The target was a bacterial peptidoglycan DD-metalloendopeptidase family protein.

Target sequence: MPFACGQTWEGQTRTNHSPQNSVDLNRADDLGDTVVASAAGRVTTVTNLGSTSYGRYVVIDHGSGWTTLYAHLNSWSVSVGQQVAQGQAIGTVGSTGGSTGPHLHFEERLNGSAQRIVWNGAQILYFGTRSYTSANRCGSGTVTGVVDTNGANLNVRAGPGTSYAIVGSRADGATVTIQCQTYGETITGTRGTSRIWNRIGSGQFIPDAYTYTGSDGLVAPLCP

Starting minibinder sequence: MKYEDYSDEERKKAFDEALEIIGKALGVENPEDYEVSNILYEKGYSIEEFKKLQEEKVKEIASK

Computed backbone of the complex, before any changes:
């Protein structure tokens, strides 16, 4: 579901929808509300169709022929080619394109064909309006990384930069739990150059430039 | 019998009939061209009443 954990939205499916299997997501005062990636993937489309059709929209490729489409956006915060984590902010709810009022148009596609949407192991209702509560990134942040420093200890900082106090260290090869990620000081390290910092505990941050996660981009939700 | 337990065809017809009723009641021409939740919010019509209307219509359709 393309909203943060615990948010409740009205999901509307309608017989005269293009494509019919898409869902309209709405709630009171939703213009400008944050839209998040429903799953991890690579952004393949960031396009503005102006006053027609999808308006401003994003498409994310999740592999194995699966994509998601997020339309009528007021804004977007991603670029083509960008890797995104599940639950990462990608834009805001709008009324752009062929929209009659603020809402999110959402599609789950397999090989370019819109599929009936499944959330929390259950297909949503076709056709009508129901309330759905997001389970997106609820509970466990079991994302892990491995410290990679060529044998030196990595300083743990109180915030996302070297100007923050050192509050600990982690040895080369140590496994850490990544609770969330934030942008901060640009660091060049063993894993490349990055402005991503990993929160590994309360007030405990390490640069992603020294953290092996299997990806150069975000792998966990943005920190609140 | 829950609304979800009716056939796709029955639910489609129930949705279309309920939408036509709401469009007439609210003075909305071609309500099928709109995002229905936007009609309900803009015109102040209850989502719960729309759900009840769909449930009534699907029972009528299934009884024919």
């Amino acid at each position: 579901m393309p909203f943060a954990c615990g948010q409740t939205w009205e999901g509307q499916t309608r017989t005269n929808h293009s494509p019919q299997n898409s869902v309209d997501l709405n709630r009171a005062d939703d213009l400008g509300d944050t839209v998040v990636a429903s799953a991890a993937g690579r952004v393949t489309t960031v396009t503005n169709l102006g006053s027609t059709s999808y308006g401003r929209y994003v498409v994310i490729d999740h592999g194995s022929g699966w994509t998601t489409l997020y339309a009528h956006l007021n804004s977007w915060s991603v670029s083509v080619g960008q890797q995104v984590a599940q639950g990462q902010a990608i834009g805001t709810v709008g009324s752009t394109g062929g929209s009659t009022g603020p809402h999110l148009h959402f599609e789950e596609r397999l090989n370019g064909s819109a599929q009936r949407i499944v959330w929390n192991g259950a297909q949503i209702l076709y056709f009508g309006t129901r309330s759905y509560t997001s389970a997106n990134r609820c509970g466990s942040g079991t994302v892990t990384g491995v410290v990679d420093t060529n044998g030196a200890n990595l300083n743990v900082r109180a915030g996302p930069g070297t100007s923050y106090a050192i509050v600990g260290s982690r040895a080369d090869g140590a496994t850490v739990t990544i609770q969330c990620q934030t942008y901060g000081e640009t660091i060049t390290g063993t894993r490349g150059t990055s402005r991503i910092w990993n929160r590994i505990g309360s007030g405990q941050f390490i640069p992603d430039a020294y953290t092996y996660t299997g990806s150069d981009g975000l792998v966990a939700p943005l920190c609140p | 019998m829950k609304y979800e337990d009716y056939s796709d065809e029955e639910r489609k017809k129930a949705f279309d009939e309920a939408l036509e009723i709401i469009g007439k009641a609210l003075g909305v021409e071609n309500p099928e061209d709109y995002e229905v939740s936007n009609i309900l919010y803009e015109k102040g019509y209850s989502i719960e009443e729309f759900k009840k209307l769909q449930e009534e219509k699907v029972k009528e359709i299934a009884s024919k």

All structures and binding outcomes here are predictions from a modelled interface, not measurements.

The first mutant combined R11I and K12R in binder helix 1 with I47Q in helix 3. The starting design, its parent, had no reliable pose from which to read contacts. The mutant came out behind in the prediction. It also lacked a settled pose, leaving the decline unexplained.

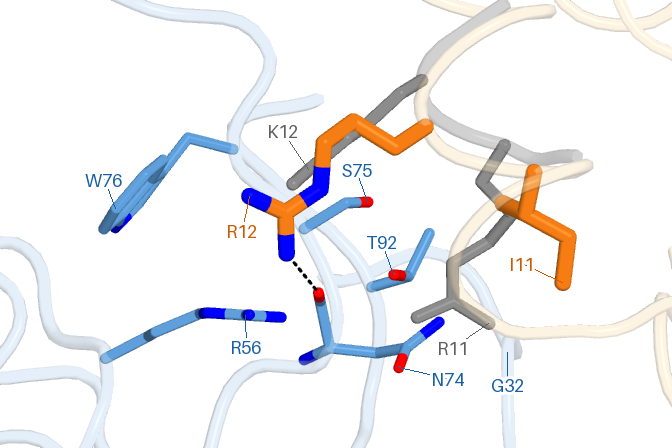
R11I and K12R near target R56, N74 and W76, with old side chains gray, new ones orange and target residues blue. Throughout, dashed lines are the polar contacts of just the one model drawn; the text counts only contacts that most of the models share.

D8Q and K12N removed two charges from helix 1 of the same parent, again at positions with no assignable contacts. Predicted binding was weaker. No dependable pose emerged to suggest why, and the starting design was retained.

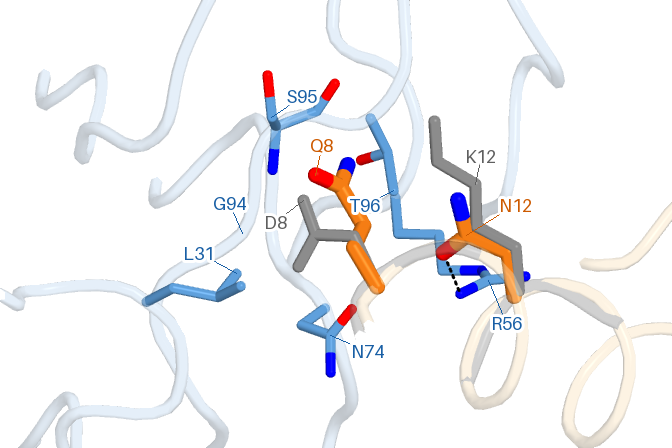
D8Q and K12N with target L31, R56 and N74.

A25L in helix 1 and S37M in helix 2 enlarged two small residues whose contacts were likewise undefined. This mutant was predicted to bind more tightly and became the parent. It adopted a clear pose, with M37 lying against target E10, N26 and T129, while L25 made no lasting contact. The longer side chain at 37 may have helped seat the binder across these strands, although neither replacement was tested alone.

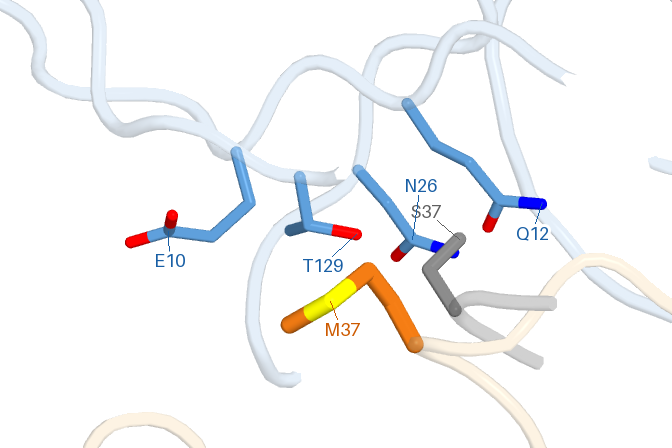
S37M with target E10, Q12, N26 and T129.

The next mutant carried R11I, Y34K and V36A. Binder R11 had touched target L125 and Y126 and hydrogen-bonded to the Y126 backbone. In helix 2, Y34 and V36 had rested on target T100 and Q12, their backbones bonding to R14 and Q12, respectively. Predicted binding was far weaker. The pose became uncertain, possibly because three contacting side chains changed at once.

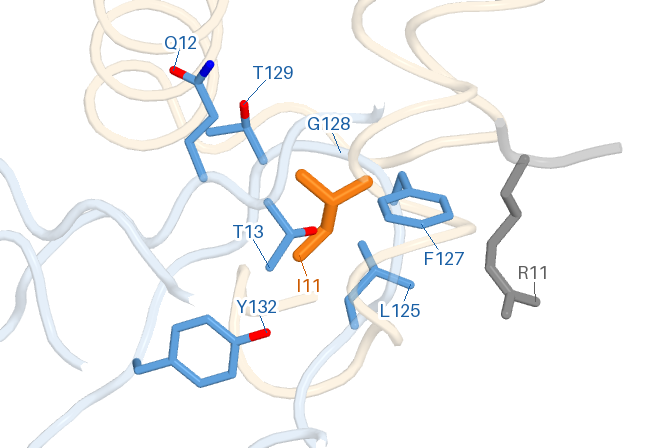
R11I with target L125, F127 and G128.

E35Q and N38A altered two polar residues of helix 2. E35 had hydrogen-bonded to target T100 and H103 near the like-charged D24, and N38 to target N26 and the backbone of G101 and P102. The mutant fell far behind in the prediction and could not be placed reliably. Alanine cannot form the side-chain bonds of asparagine, a loss that may have outweighed any relief of charge repulsion.

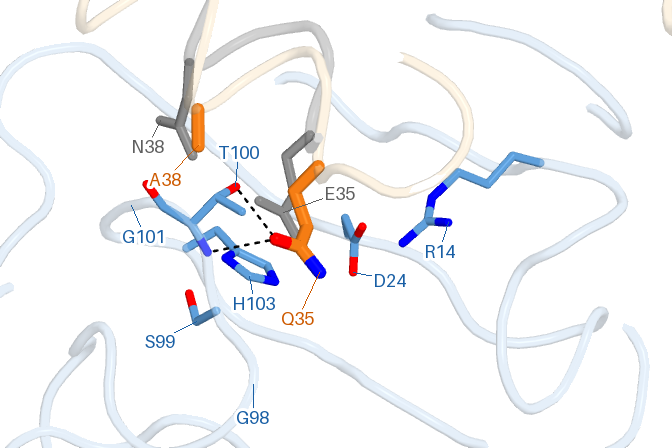
E35Q and N38A with target D24, T100, G101 and H103.

M37N put a shorter, polar side chain where methionine had met target E10, N26 and T129. Predicted binding was about the same, and the parent kept M37. N37 still reached E10 and N26 but not T129, and binder D16 lost its packing against target T15. This largely polar patch apparently did not require a hydrophobic partner.

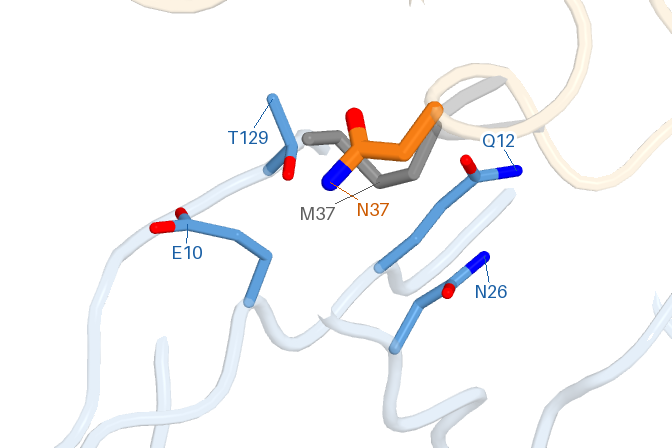
M37N with target E10, Q12, N26 and T129.

Q54I replaced a helix 3 glutamine that had hydrogen-bonded to the backbone of target T129. By the model, the mutant was less likely to bind. Its pose was unresolved, plausibly because isoleucine offers no polar group to an exposed strand backbone.

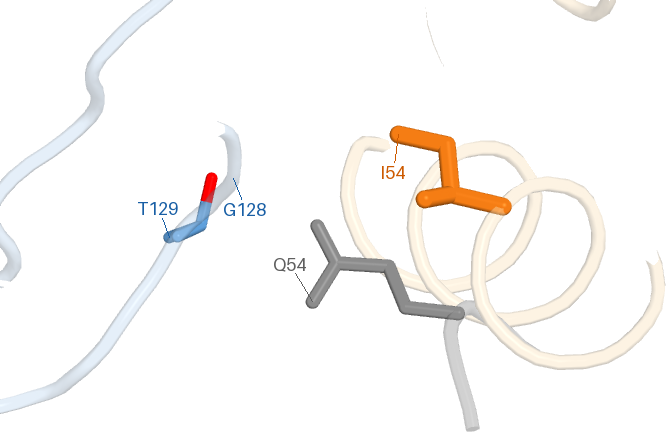
Q54I with target G128 and T129.

Y3M was paired with E35D. The binder's loop residue Y3 had touched target L125 and bonded to the F127 backbone, while E35 had bonded to target T100 and H103. The mutant came out ahead in the prediction, and both replacements were kept. M3 only grazed target L125 and R130, whereas D35 bonded to N26 and H103, still close to D24. Binder Q54 moved its bond from the target's T129 backbone to that of F127. The shorter acid may have fitted this polar site better, but its contribution was not isolated.

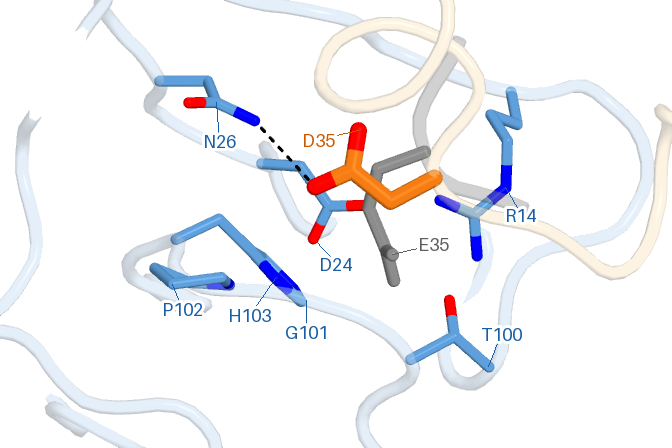
E35D with target D24, N26, T100 and H103.

D33S in helix 2 and F50W in helix 3 changed two lightly engaged residues: D33 had brushed target N16, and F50 target Q12 and T129. The mutant was predicted to bind far more weakly. It had no trustworthy pose, which the loss of such marginal contacts did not explain.

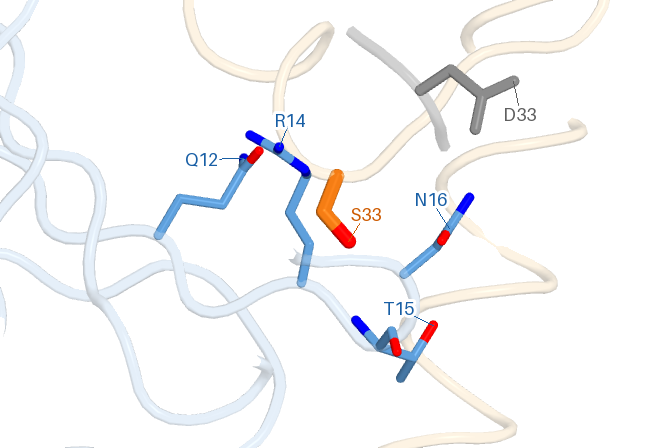
D33S with target Q12, R14, T15 and N16.

D33S was then combined with D35E, altering the faint contact with target N16 and the acid that bonded to target N26 and H103. Predicted binding was much weaker, and no clear pose remained. Serine 33 was common to this mutant and the previous one, so it may have been poorly tolerated in this parent.

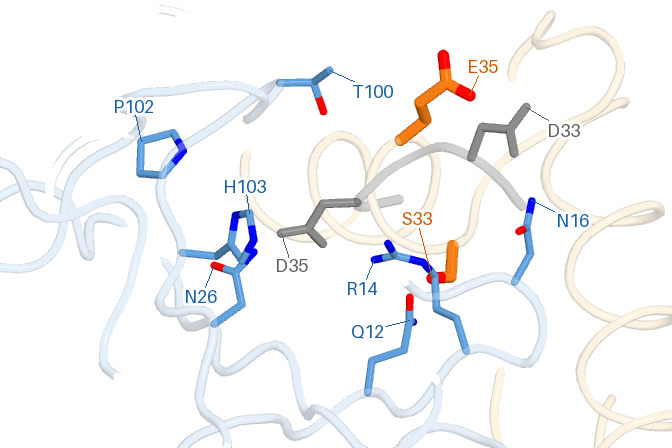
D35E and D33S with target N16, N26, T100 and H103.

Another mutant joined E20K in helix 1 to D33S and F50W. E20 had made no persistent target contact, and the other two residues had only skimmed target N16, Q12 and T129. Predicted binding was stronger, and this mutant became the parent. W50 lay against target T129 and hydrogen-bonded to it, as an indole can and a phenyl ring cannot, while S33 grazed target T100. Binder F15 gained target T15, Q54 returned to the T129 backbone, and Y41 lost target N26. Only E20K separated this mutant from the unfavorable D33S and F50W pair, yet K20 had no regular partner on the target. Its effect was presumably indirect, perhaps through overall charge or helix stability.

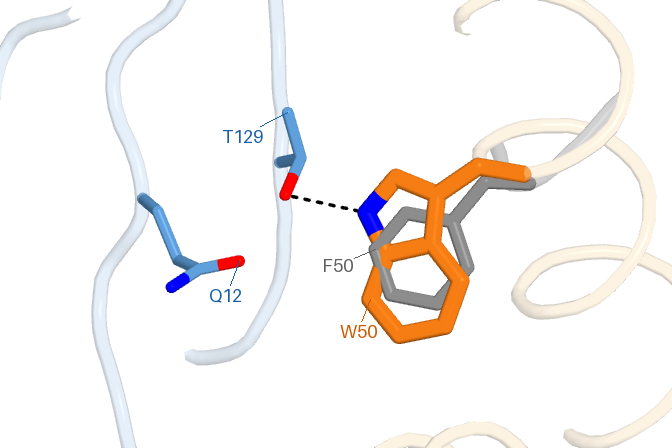
F50W with target Q12 and T129.

Y41E replaced a helix 2 ring that had rested on target R27 and A28. The model rated the mutant far less likely to bind. E41 found no stable contact, even with that arginine, and binder F15 and N38 lost their contacts with target Q12 and P102, respectively. The loop seemed to suit a broad ring better than a negative charge.

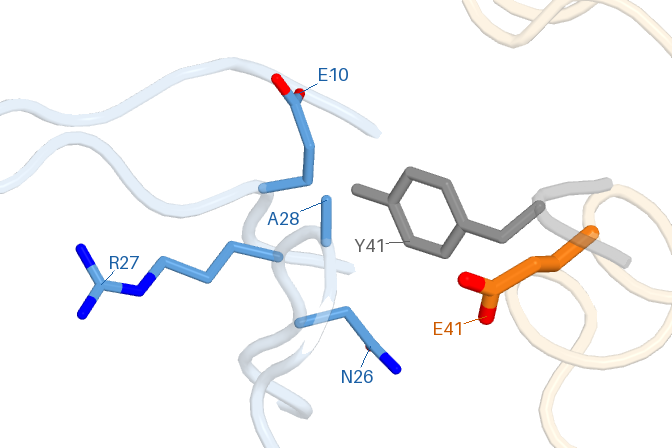
Y41E with target E10, N26, R27 and A28.

D35E was next made alone, lengthening the acid that bonded to target N26, H103 and, through its own backbone, T100. The mutant was predicted to bind more tightly and was carried forward. E35 touched and hydrogen-bonded to T100 and no longer sat close to target D24. Binder E32 gained a salt bridge with target R14 and S33 engaged target Q12, although E32 lost its bond to N16 and F15 its packing on Q12 and T15. Reduced repulsion and the new salt bridge probably helped. Since glutamate had lain near D24 in an earlier parent, the benefit appeared to depend on the surrounding sequence.

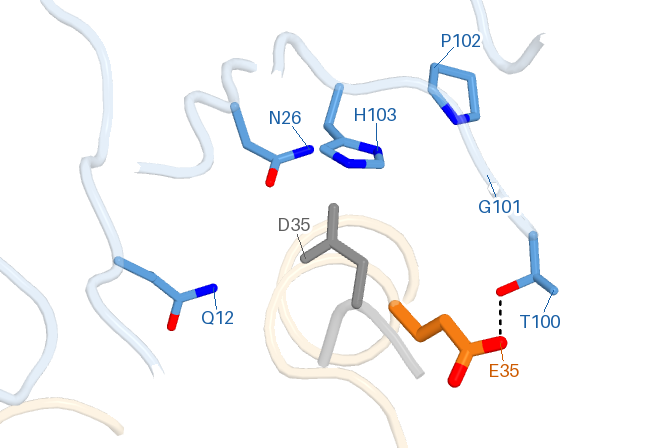
D35E with target N26, T100 and H103.

K12R and Y34F were both conservative replacements. K12 had lain against target T15 and F127, while Y34 had touched target T100 and H103 and bonded to the side chain and backbone of T100. The mutant came out far behind in the prediction, without a defined pose. Loss of the tyrosine hydroxyl was a plausible cause, though the bulkier arginine could also have contributed.

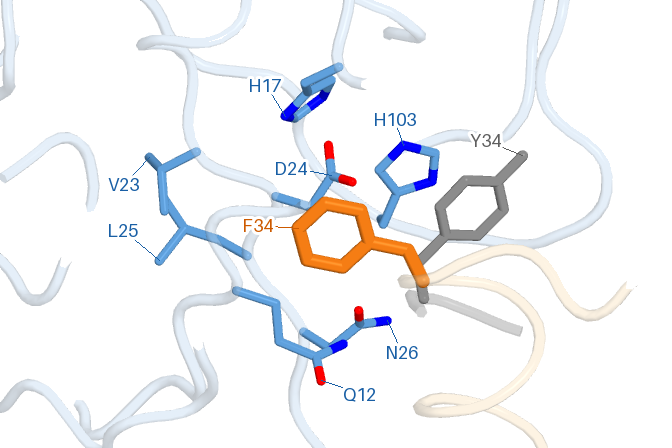
Y34F with target H17, D24 and H103.

E4G and E32I removed two acids from binder loops, which had formed salt bridges with target R130 and R14, respectively. Predicted binding was far weaker. Neither new residue held a contact, the pose shifted, and hydrogen bonds were lost from binder R11 to target Y126 and from S33 and W50 to target Q12. The charge pairs may have helped orient the binder.

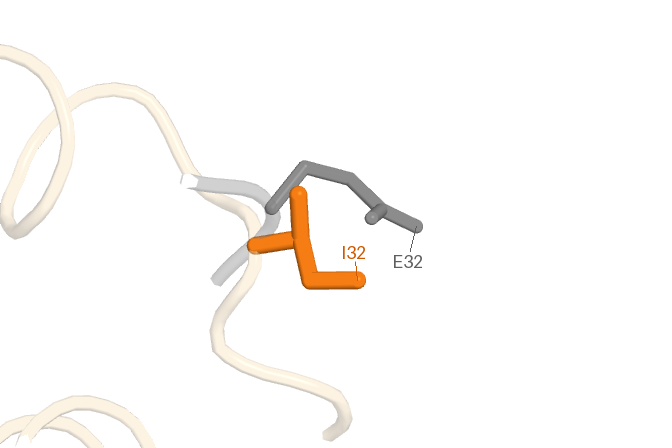
E32I, with no target residue near enough to be drawn.

K12L, Y34R and N38R were introduced together. K12 had contacted target T15 and F127, Y34 target T100 and H103, and N38 had bonded to target N26 and the P102 backbone. The mutant was much less likely to bind, by the model, and its placement was uncertain. Two long, charged side chains may have been unable to reproduce the close hydrogen bonding along the target loop.

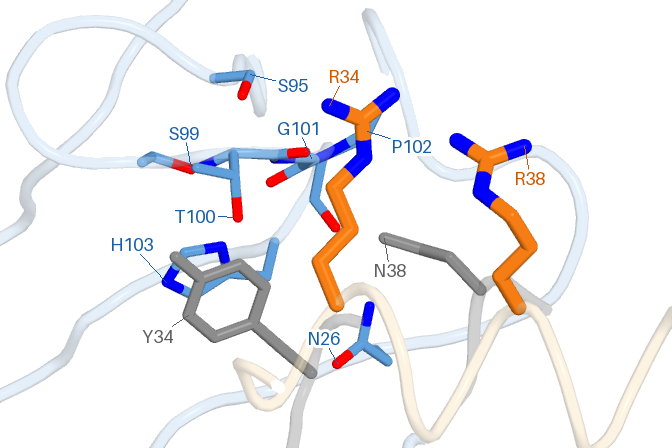
Y34R and N38R with target N26, T100, P102 and H103.

E32A and N38T changed the salt-bridge partner of target R14 and the asparagine bonded to target N26 and P102. This mutant was predicted to bind far more weakly and yielded no reliable pose. Alanine has no charge and threonine has less reach than asparagine, so either replacement could have been responsible.

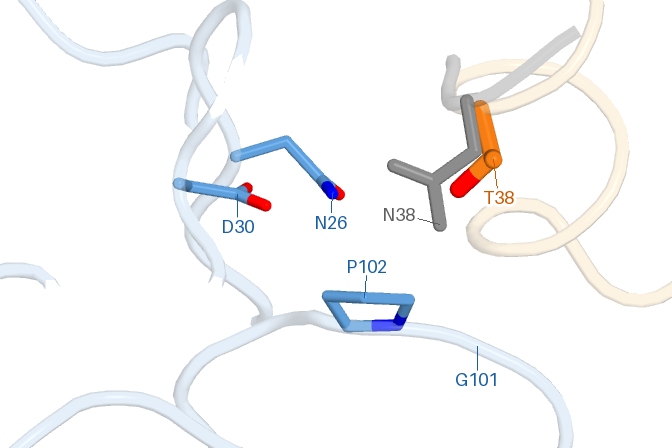
N38T with target N26, D30, G101 and P102.

The best design overall was the parent produced by the lone D35E replacement. It carried Y3M, E20K, A25L, D33S, S37M and F50W, with position 35 restored to its original glutamate. Its modelled interface was confident, and its predicted binding was far stronger than that of the starting design.

Final sequence: MKMEDYSDEERKKAFDEALKIIGKLLGVENPESYEVMNILYEKGYSIEEWKKLQEEKVKEIASK

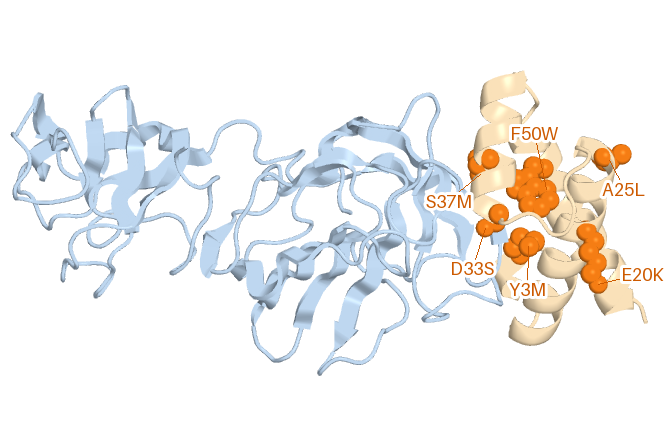
The final complex, with the target pale blue, the binder pale orange and side chains that differ from the start as orange spheres.

The predictions favored a binder whose helix 2 offered hydrogen bonds to target N26 and the loop from T100 to H103, using tyrosine at 34, asparagine at 38 and an acid at 35, preferably glutamate clear of target D24 in the final background. They also favored methionine or asparagine at 37 against target E10 and N26, and an aromatic ring at 41 on target R27 and A28. In helix 3, glutamine 54 and tryptophan 50 engaged target T129, although W50 and S33 were favored only alongside K20. Around this core, binder R11 and K12 met target Y126 and F127, while binder E4, D8, E32 and K51 paired with target R130, R116, R14 and E10, respectively. The predictions disfavored an acid at 41 and isoleucine at 54. On the less direct evidence of combined replacements, they also argued against removing the loop acids or replacing binder R11, K12, Y34 or N38, even with similar residues.